A methionine on one of the target's helices lay at the centre of this site, between a largely hydrophobic strand and a proline-containing tail. The target was a NUDIX hydrolase from Burkholderiaceae, and the binder was a nanobody. Every structure and verdict on binding here came from computation, and nothing was measured.

Target sequence: MKDRATAVCWKGNQILLVAKVRSKWSLPGGKPERGEQMVDAAIREVQEETRLVIKRPRLACLFVDPRAAHHVFEVDVHLNAVAKPSNEIKHCLWVMPDQISTLRTSSGTREIIELVARMRRSSPPAS

Starting nanobody: EVQLVESGGGLVQPGGSLRLSCAASGYTSSIYVIGWYRQAPGKGREFVAAILWDGRTFYADSVKGRFTISRDNSKNTVYLQMNSLRAEDTAVYYCAAYVRRGGYDVYWGQGTQVTVSS

In silico complex, binder last:
């Protein structure tokens, strides 16, 4: 099982998705380079794939599927942020989490988004 | 459904230690990850540590080497041993259980306060 850095970039209530040519939509991310911290991998992958510079994303959760342990980071970006497809990425899309079912995505991508959106909407109750 | 009860929080001096417990009950056989999160006043929720059903553990960089997550399956309880505590560790600590049962759910405990102050 491999580790991946996966980023949920929020522009208001929308999240950033990326796609290669003729591929399913996914969250920005990838494997860390040798010696790279997972948070730094998330920052680098977002920049390489979308040209967005994100600062101090926080680790939101760990999501495990049969192929990978996803270190899922989240960060808020400015409402005027513009993602530009770069590297192997051909398309960028900002989408509301509840619209994910209308897109071709892996089940893992949908589950990660549902988890993060649910956690963002719910604060643990203060006693 | 799953219920989680945290305990073990308190006031401690810098450099001290605390052990948090998260006792799970209900439909616990469907839990695949239990994790600890923390939230300081005026700040967002922060991941601290997690333990998977297969025993693998994961830590936020800010706590690696100081905190240890462990599990006692006979008691359905997960522990967070916190050593070398610092002022920036002050927060309400929550455990969360990630459940997969025909869908996806997260259950939260009520939280336990940890205060690191001289």
């Amino acid at each position: 099982m491999k580790d991946r850095a996966t980023a949920v970039c929020w522009k208001g209530n929308q999240i950033l998705l990326v796609a290669k040519v003729r591929s399913k939509w996914s969250l920005p991310g990838g494997k860390p380079e040798r010696g790279e911290q997972m948070v730094d991998a998330a920052i680098r992958e977002v920049q390489e794939e979308t040209r967005l510079v994100i600062k101090r994303p926080r680790l939101a959760c760990l999501f495990v599927d049969p192929r990978a342990a996803h270190h899922v980071f989240e960060v808020d970006v400015h409402l005027n942020a513009v993602a530009k497809p770069s590297n192997e990425i051909k398309h960028c899309l900002w989408v509301m989490p509840d619209q994910i079912s209308t897109l071709r995505t892996s089940s893992g991508t949908r589950e990660i988004i549902e988890l993060v959106a649910r956690m963002r909407r719910s604060s643990p109750p203060a006693s | 459904e799953v219920q989680l009860v945290e305990s073990g929080g308190g006031l401690v001096q810098p450099g001290g230690s605390l052990r948090l417990s998260c006792a799970a009950s209900g439909y616990t056989s469907s839990i695949y990850v239990i994790g600890w999160y923390r939230q300081a006043p005026g700040k967002g929720r922060e991941f601290v540590a997690a333990i998977l059903w297969d025993g693998r553990t994961f830590y936020a960089d800010s706590v690696k080497g100081r905190f240890t997550i462990s599990r006692d399956n006979s008691k359905n309880t997960v522990y967070l041993q916190m050593n070398s505590l610092r002022a920036e560790d002050t927060a309400v600590y929550y455990c969360a259980a990630y459940v997969r049962r025909g869908g996806y759910d997260v259950y939260w405990g009520q939280g336990t306060q940890v205060t690191v102050s001289s």

Numbering runs sequentially along each chain and follows no antibody scheme. That methionine, target Met119, was met by the nanobody's framework residues Tyr37, Arg45 and Trp108. CDR2 lay against the strand around target Leu62 and Val64, while CDR3 reached the helix at Glu111, Leu115 and Arg118. Each mutant was made from, and compared with, the best design so far, called the template.

## Mutant 1: L52R

L52R made the nanobody less likely to bind, by the model. Leu52 in CDR2 had packed against target Val64, and with arginine there the complex could not be placed reliably. A long, charged side chain was probably a poor partner for valine.

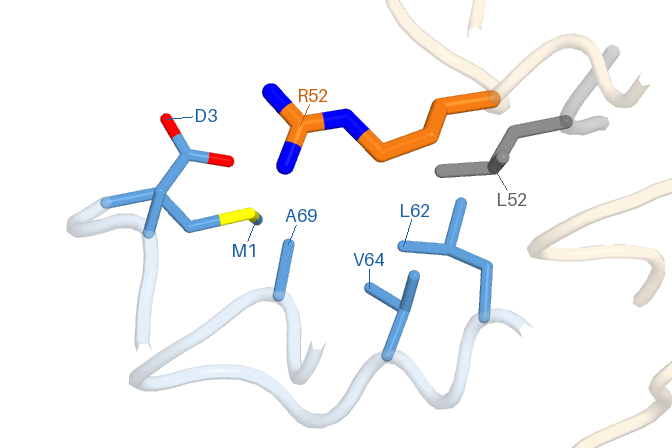
L52R near target Leu62, Val64 and Ala69, with the old side chain in gray, the new one in orange and target residues in blue. Here and below, any dashes link polar atoms that lie close in one sampled model; the description keeps to bonds found in a majority of the models.

## Mutant 2: Y98R

The Y98R mutant ranked lower. Tyr98 in CDR3 had rested on target Leu115, and arginine left the binding geometry uncertain. The likely cost was bringing a charge onto a hydrophobic part of the helix.

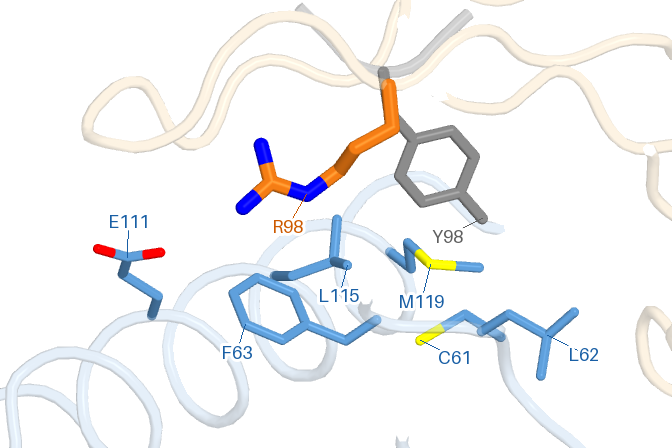
Y98R with target Cys61, Leu115 and Met119.

## Mutant 3: Y32F

With Y32F, the ranking was essentially unchanged, and the template was retained. Tyr32 in CDR1 had only grazed target Phe63 and Val64, and phenylalanine grazed Val64 alone. The hydroxyl apparently contributed little in this template.

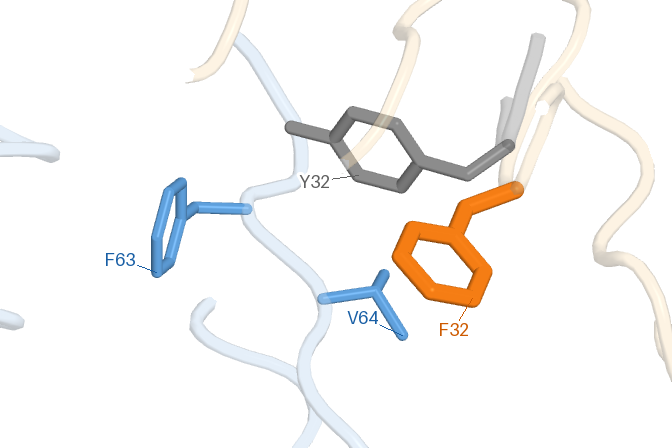
Y32F beside target Phe63 and Val64.

## Mutant 4: R56V, F58M and D105Q

R56V, F58M and D105Q together gave what was expected to be a weaker binder. In CDR2, Arg56 had leaned on target Met1, and Phe58 on Leu62, Ala69 and His71. In CDR3, Asp105 had formed a salt bridge with target Arg118. No dependable pose emerged. Losing either the ring or the charge pair could have mattered, but the edits could not be separated.

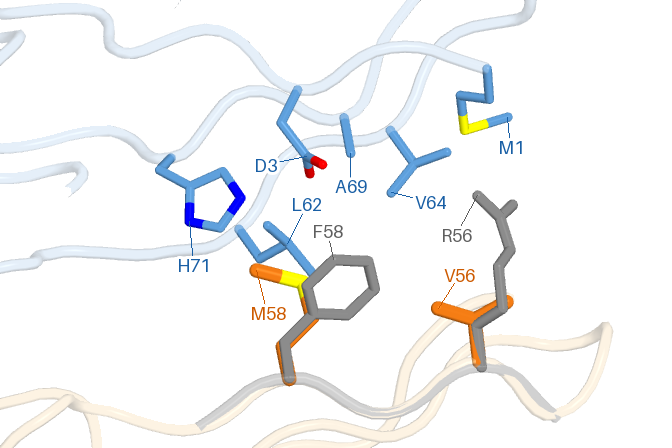
F58M and R56V, laid onto the template's pose, near target Met1, Asp3, Leu62 and His71.

## Mutant 5: Y98F

Y98F improved the modelled interface greatly, and this mutant became the template. Where tyrosine had packed on target Leu115 alone, Phe98 also packed on Cys61 and Met119, spanning strand and helix. Elsewhere, nanobody Tyr37 gained a hydrogen bond to the backbone of target Ala60. Nanobody Tyr104 bonded to the backbone of target Val64 and, through its own backbone, to Arg118.

A buried hydroxyl is costly without a partner, so removing it may have let the ring settle into this nonpolar pocket and seated its neighbours better.

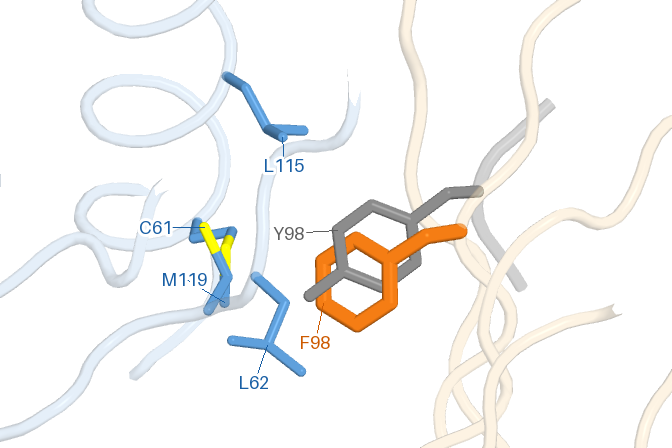
Y98F among target Cys61, Leu62, Leu115 and Met119.

## Mutant 6: D54G

D54G ranked higher and was carried forward. Neither aspartate nor glycine at this CDR2 position held a lasting contact with the target, so the contacts did not explain the gain. Glycine may have eased the turn of the loop.

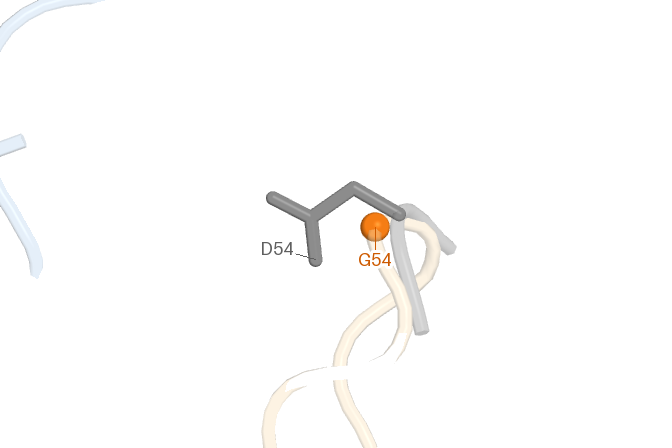
D54G, with no target residue close enough to be drawn.

## Mutant 7: R100W

After R100W, the modelled interface deteriorated sharply. Arg100 in CDR3, originally paired with target Glu111, was by now hydrogen-bonded to the backbone of Val64. Tryptophan gave up that bond and packed on Glu111. Packing was also lost between nanobody Tyr32 and target Phe63, and between nanobody Trp108 and target Pro124. A bulky ring seemed to suit this polar edge less than a flexible, charged side chain.

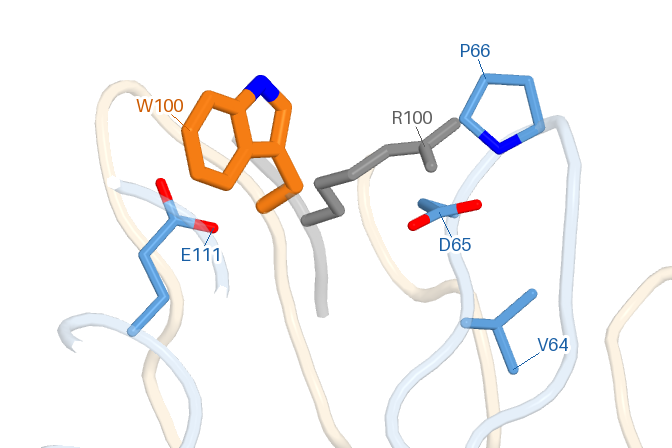
R100W near target Val64, Asp65, Pro66 and Glu111.

## Mutant 8: L52G, R100E and D105G

The combination of L52G, R100E and D105G was far less likely to bind, by the model, and yielded no trustworthy pose. It removed the side chains that had packed on target Val64, bonded to its backbone and paired with Arg118. It also put an acid near target Asp65 and Glu111, where repulsion was plausible. No single edit could be blamed.

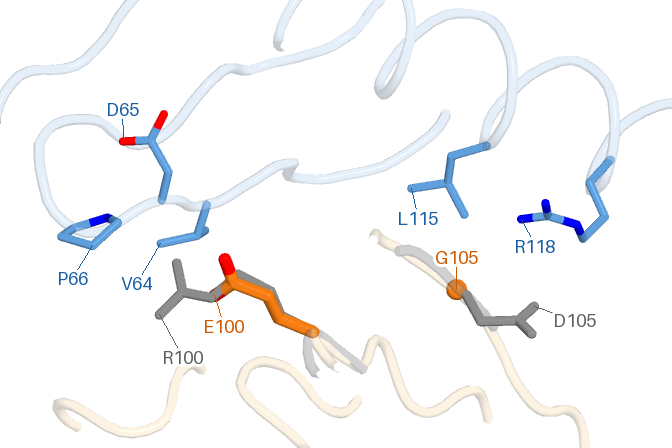
D105G and R100E, laid onto the template's pose, near target Val64, Asp65 and Arg118.

## Mutant 9: V33S, I34M and W53S

With V33S and I34M in CDR1 and W53S in CDR2, the nanobody was expected to be a stronger binder, and all three edits entered the template. Val33 had brushed target Leu62 and Val64, while Ile34 and Trp53 had no persistent contact in the preceding template. None of the replacements engaged the target steadily.

The gains appeared in the framework, where Gln39 hydrogen-bonded to the backbone of target Pro124 and Arg45 packed on Ser123. The Tyr32 and Trp108 packing lost in mutant 7 vanished here too, suggesting it was dispensable. The benefit was presumably indirect and could not be assigned to one edit.

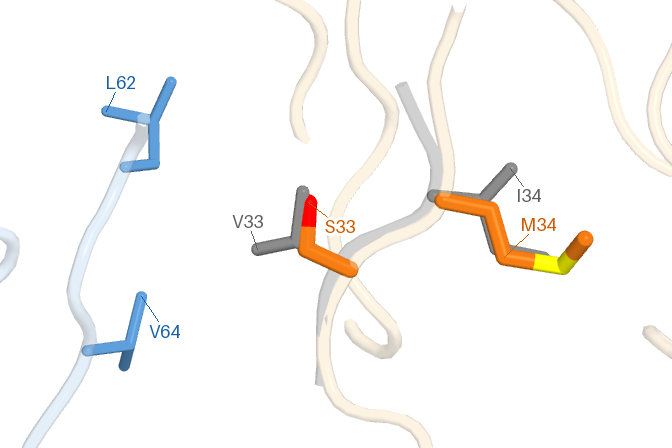
V33S and I34M near target Leu62 and Val64.

## Mutant 10: Y104L

Y104L ranked lower than the new template. Tyr104 in CDR3 had packed on target Phe63 and Glu111 while hydrogen-bonding to Val64 and Arg118. Leucine kept the packing and added Leu115, but lost those bonds. Nanobody Arg100 regained its salt bridge with target Glu111, while Gln39 and Arg45 let go of target Pro124 and Ser123, respectively. Hydrophobic contact alone seemed insufficient here.

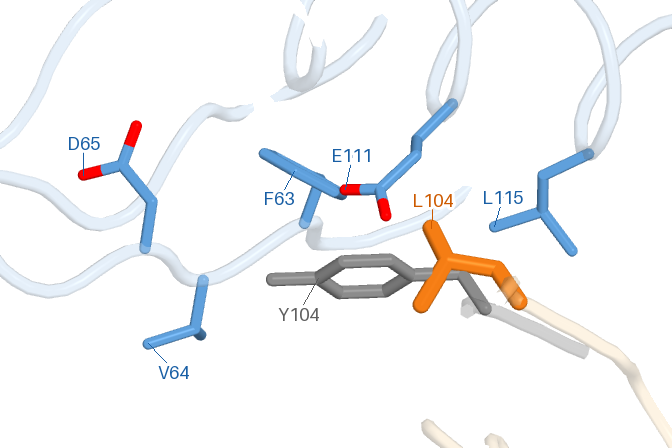
Y104L with target Phe63, Val64, Glu111 and Leu115.

## Mutant 11: F98D

F98D was expected to be a much weaker binder. Phe98 had filled the pocket formed by target Cys61, Leu115 and Met119, and with aspartate the model found no convincing placement. As with arginine earlier, the pocket appeared to reject a charge.

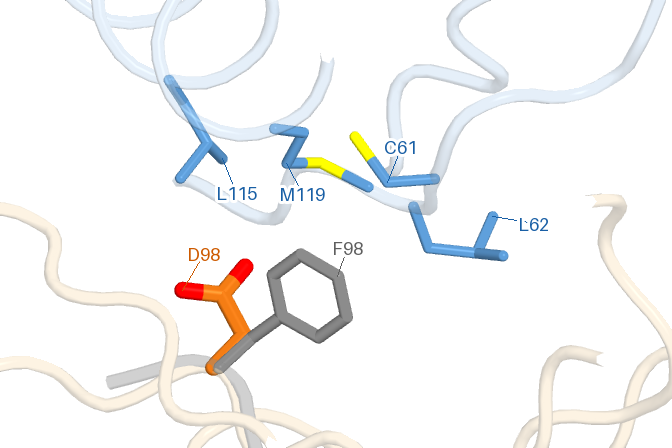
F98D, laid onto the template's pose, among target Cys61, Leu115 and Met119.

## Mutant 12: S33A, F98Y and R100Y

Under S33A, F98Y and R100Y, the modelled interface deteriorated severely. The pose shifted, and Tyr98 merely skimmed target Cys61, Leu62 and Leu115. Arg100 had lightly touched target Val64, Asp65 and Pro66, whereas Tyr100 made no steady contact, and position 33 remained disengaged. Nanobody Arg45 lost its hydrogen bond to target Met119, and Tyr104 its bonds to Val64 and Arg118. Given mutant 5, the restored hydroxyl at 98 was a natural suspect, though the other edits may have contributed.

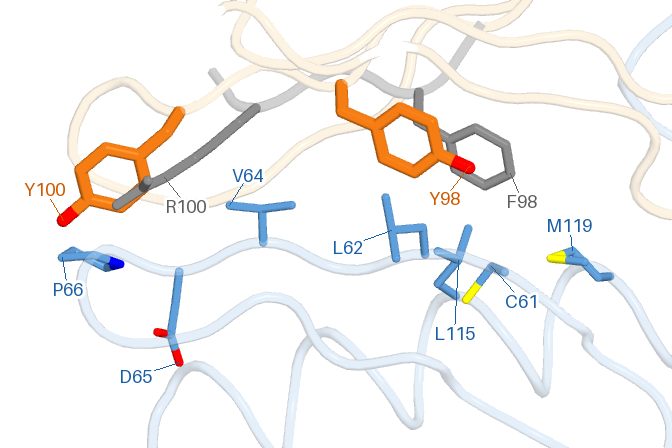
F98Y and R100Y near target Cys61, Val64, Pro66, Leu115 and Met119.

## Mutant 13: Y104F

Y104F left the nanobody less likely to bind, by the model. Phenylalanine preserved the packing on target Phe63 and Glu111 and the backbone bond to Arg118. The bond to the Val64 backbone disappeared, as did that from nanobody Gln39 to target Pro124. Unlike the hydroxyl at 98, this one had a partner and appeared worth keeping.

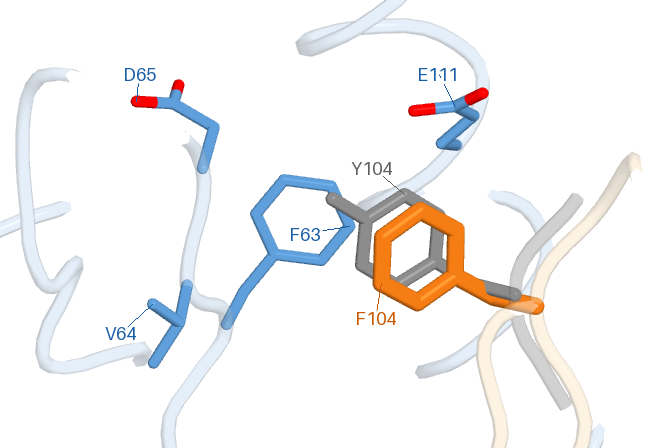
Y104F beside target Phe63, Val64 and Glu111.

## Mutant 14: Y104R

The Y104R mutant ranked far lower. Arginine still packed on target Phe63 and Glu111, bonded to the Val64 backbone and even added a salt bridge with Glu111. However, its backbone bond to Arg118 was gone, along with the framework contacts from Gln39 to target Pro124 and Arg45 to Ser123. The contacts did not explain why it fared worse than leucine. Across the three replacements, tyrosine's combination of ring and hydroxyl seemed to fit best.

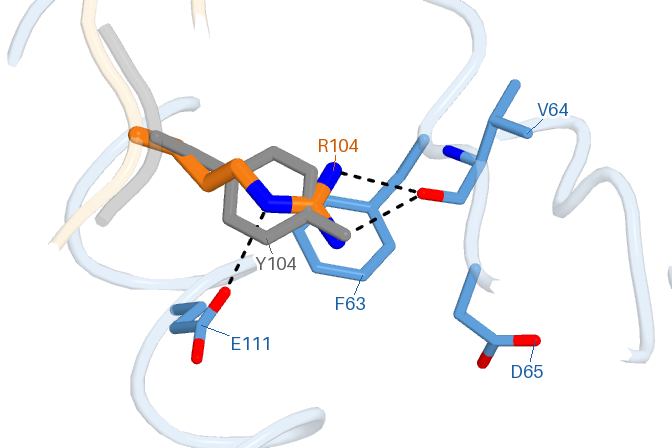
Y104R with target Phe63, Val64, Asp65 and Glu111.

## Mutant 15: Y32D

Y32D was expected to be a weaker binder. In this template, Tyr32 packed on target Val64 and hydrogen-bonded to the Leu62 backbone, whereas aspartate scarcely reached Val64. Nanobody Gln39 lost its bond to target Pro124, and Arg45 its packing on Ser123 and Pro124. New contacts from nanobody Arg45, Arg100 and Tyr104 to target Ser122, Glu111 and Leu115, respectively, did not compensate. Since phenylalanine had been tolerated earlier, a ring probably suited this spot better than a short acid.

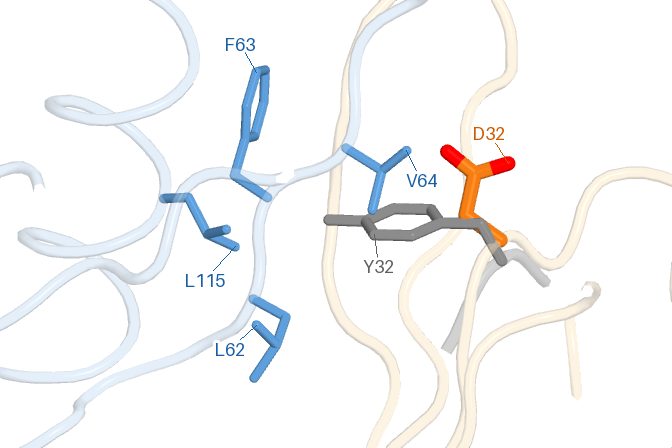
Y32D near target Leu62, Phe63 and Val64.

## Mutant 16: S33E, F98Y and R100Y

S33E, F98Y and R100Y made binding much less likely, by the model. Ser33 had held no steady contact, Phe98 had occupied the hydrophobic pocket, and Arg100 had brushed the target around Asp65. Unlike mutant 12, which differed only by alanine at 33, this one had no credible pose. Glutamate may therefore have added strain near the hydrophobic strand.

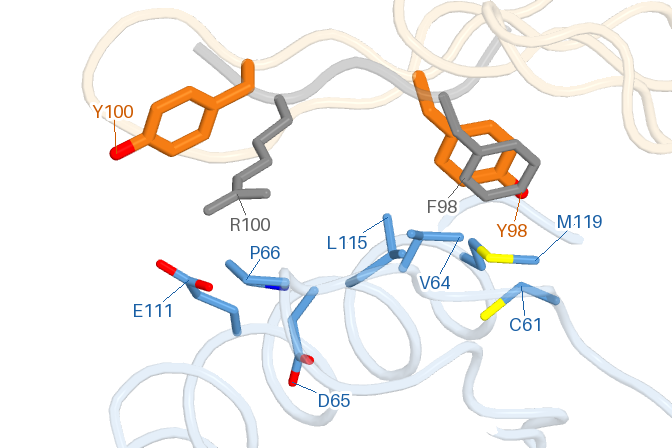
F98Y and R100Y near target Cys61, Asp65, Glu111, Leu115 and Met119.

## The resulting design

Mutant 9 was the best overall, carrying V33S, I34M, W53S, D54G and Y98F. It ranked far higher than the starting nanobody, and its interface was predicted with confidence.

Final nanobody: EVQLVESGGGLVQPGGSLRLSCAASGYTSSIYSMGWYRQAPGKGREFVAAILSGGRTFYADSVKGRFTISRDNSKNTVYLQMNSLRAEDTAVYYCAAFVRRGGYDVYWGQGTQVTVSS

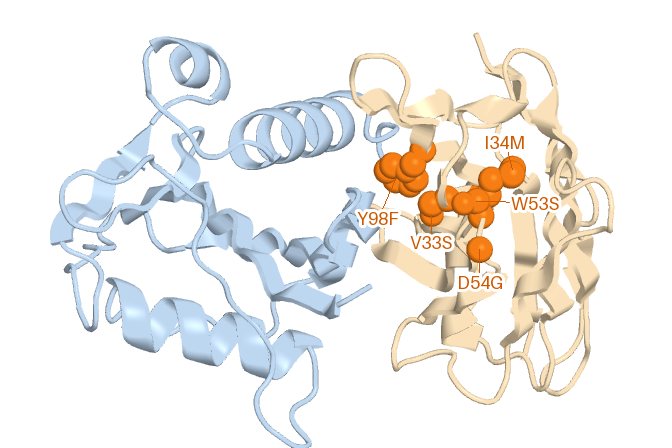
The whole final complex, with the target in pale blue, the nanobody in pale orange and side chains that differ from the start as orange spheres.

## What the predictions favored

Above all, the predictions favored a nonpolar ring, nanobody Phe98, in the pocket of target Cys61, Leu115 and Met119. Tyrosine was preferred at 104, where it packed on target Phe63 and Glu111 and bonded to the Val64 backbone. Along the target strand at Leu62 and Val64, they favored an aromatic residue at 32 and leucine at 52.

Nanobody Phe58, and the salt bridges from Arg56 to target Asp3 and Asp105 to target Arg118, persisted but were never tested singly. The framework also carried the interface, with Tyr37, Arg45 and Trp108 around target Met119, and Gln39 and Tyr94 at Pro124. Glycine was preferred at 54, and serines at 33 and 53 as part of a set with Met34.

The predictions disfavored charge at nanobody positions 32, 52, 98 and 104, a hydroxyl at 98, and tryptophan in place of Arg100. An added salt bridge to target Glu111 did not make up for lost packing and backbone hydrogen bonds.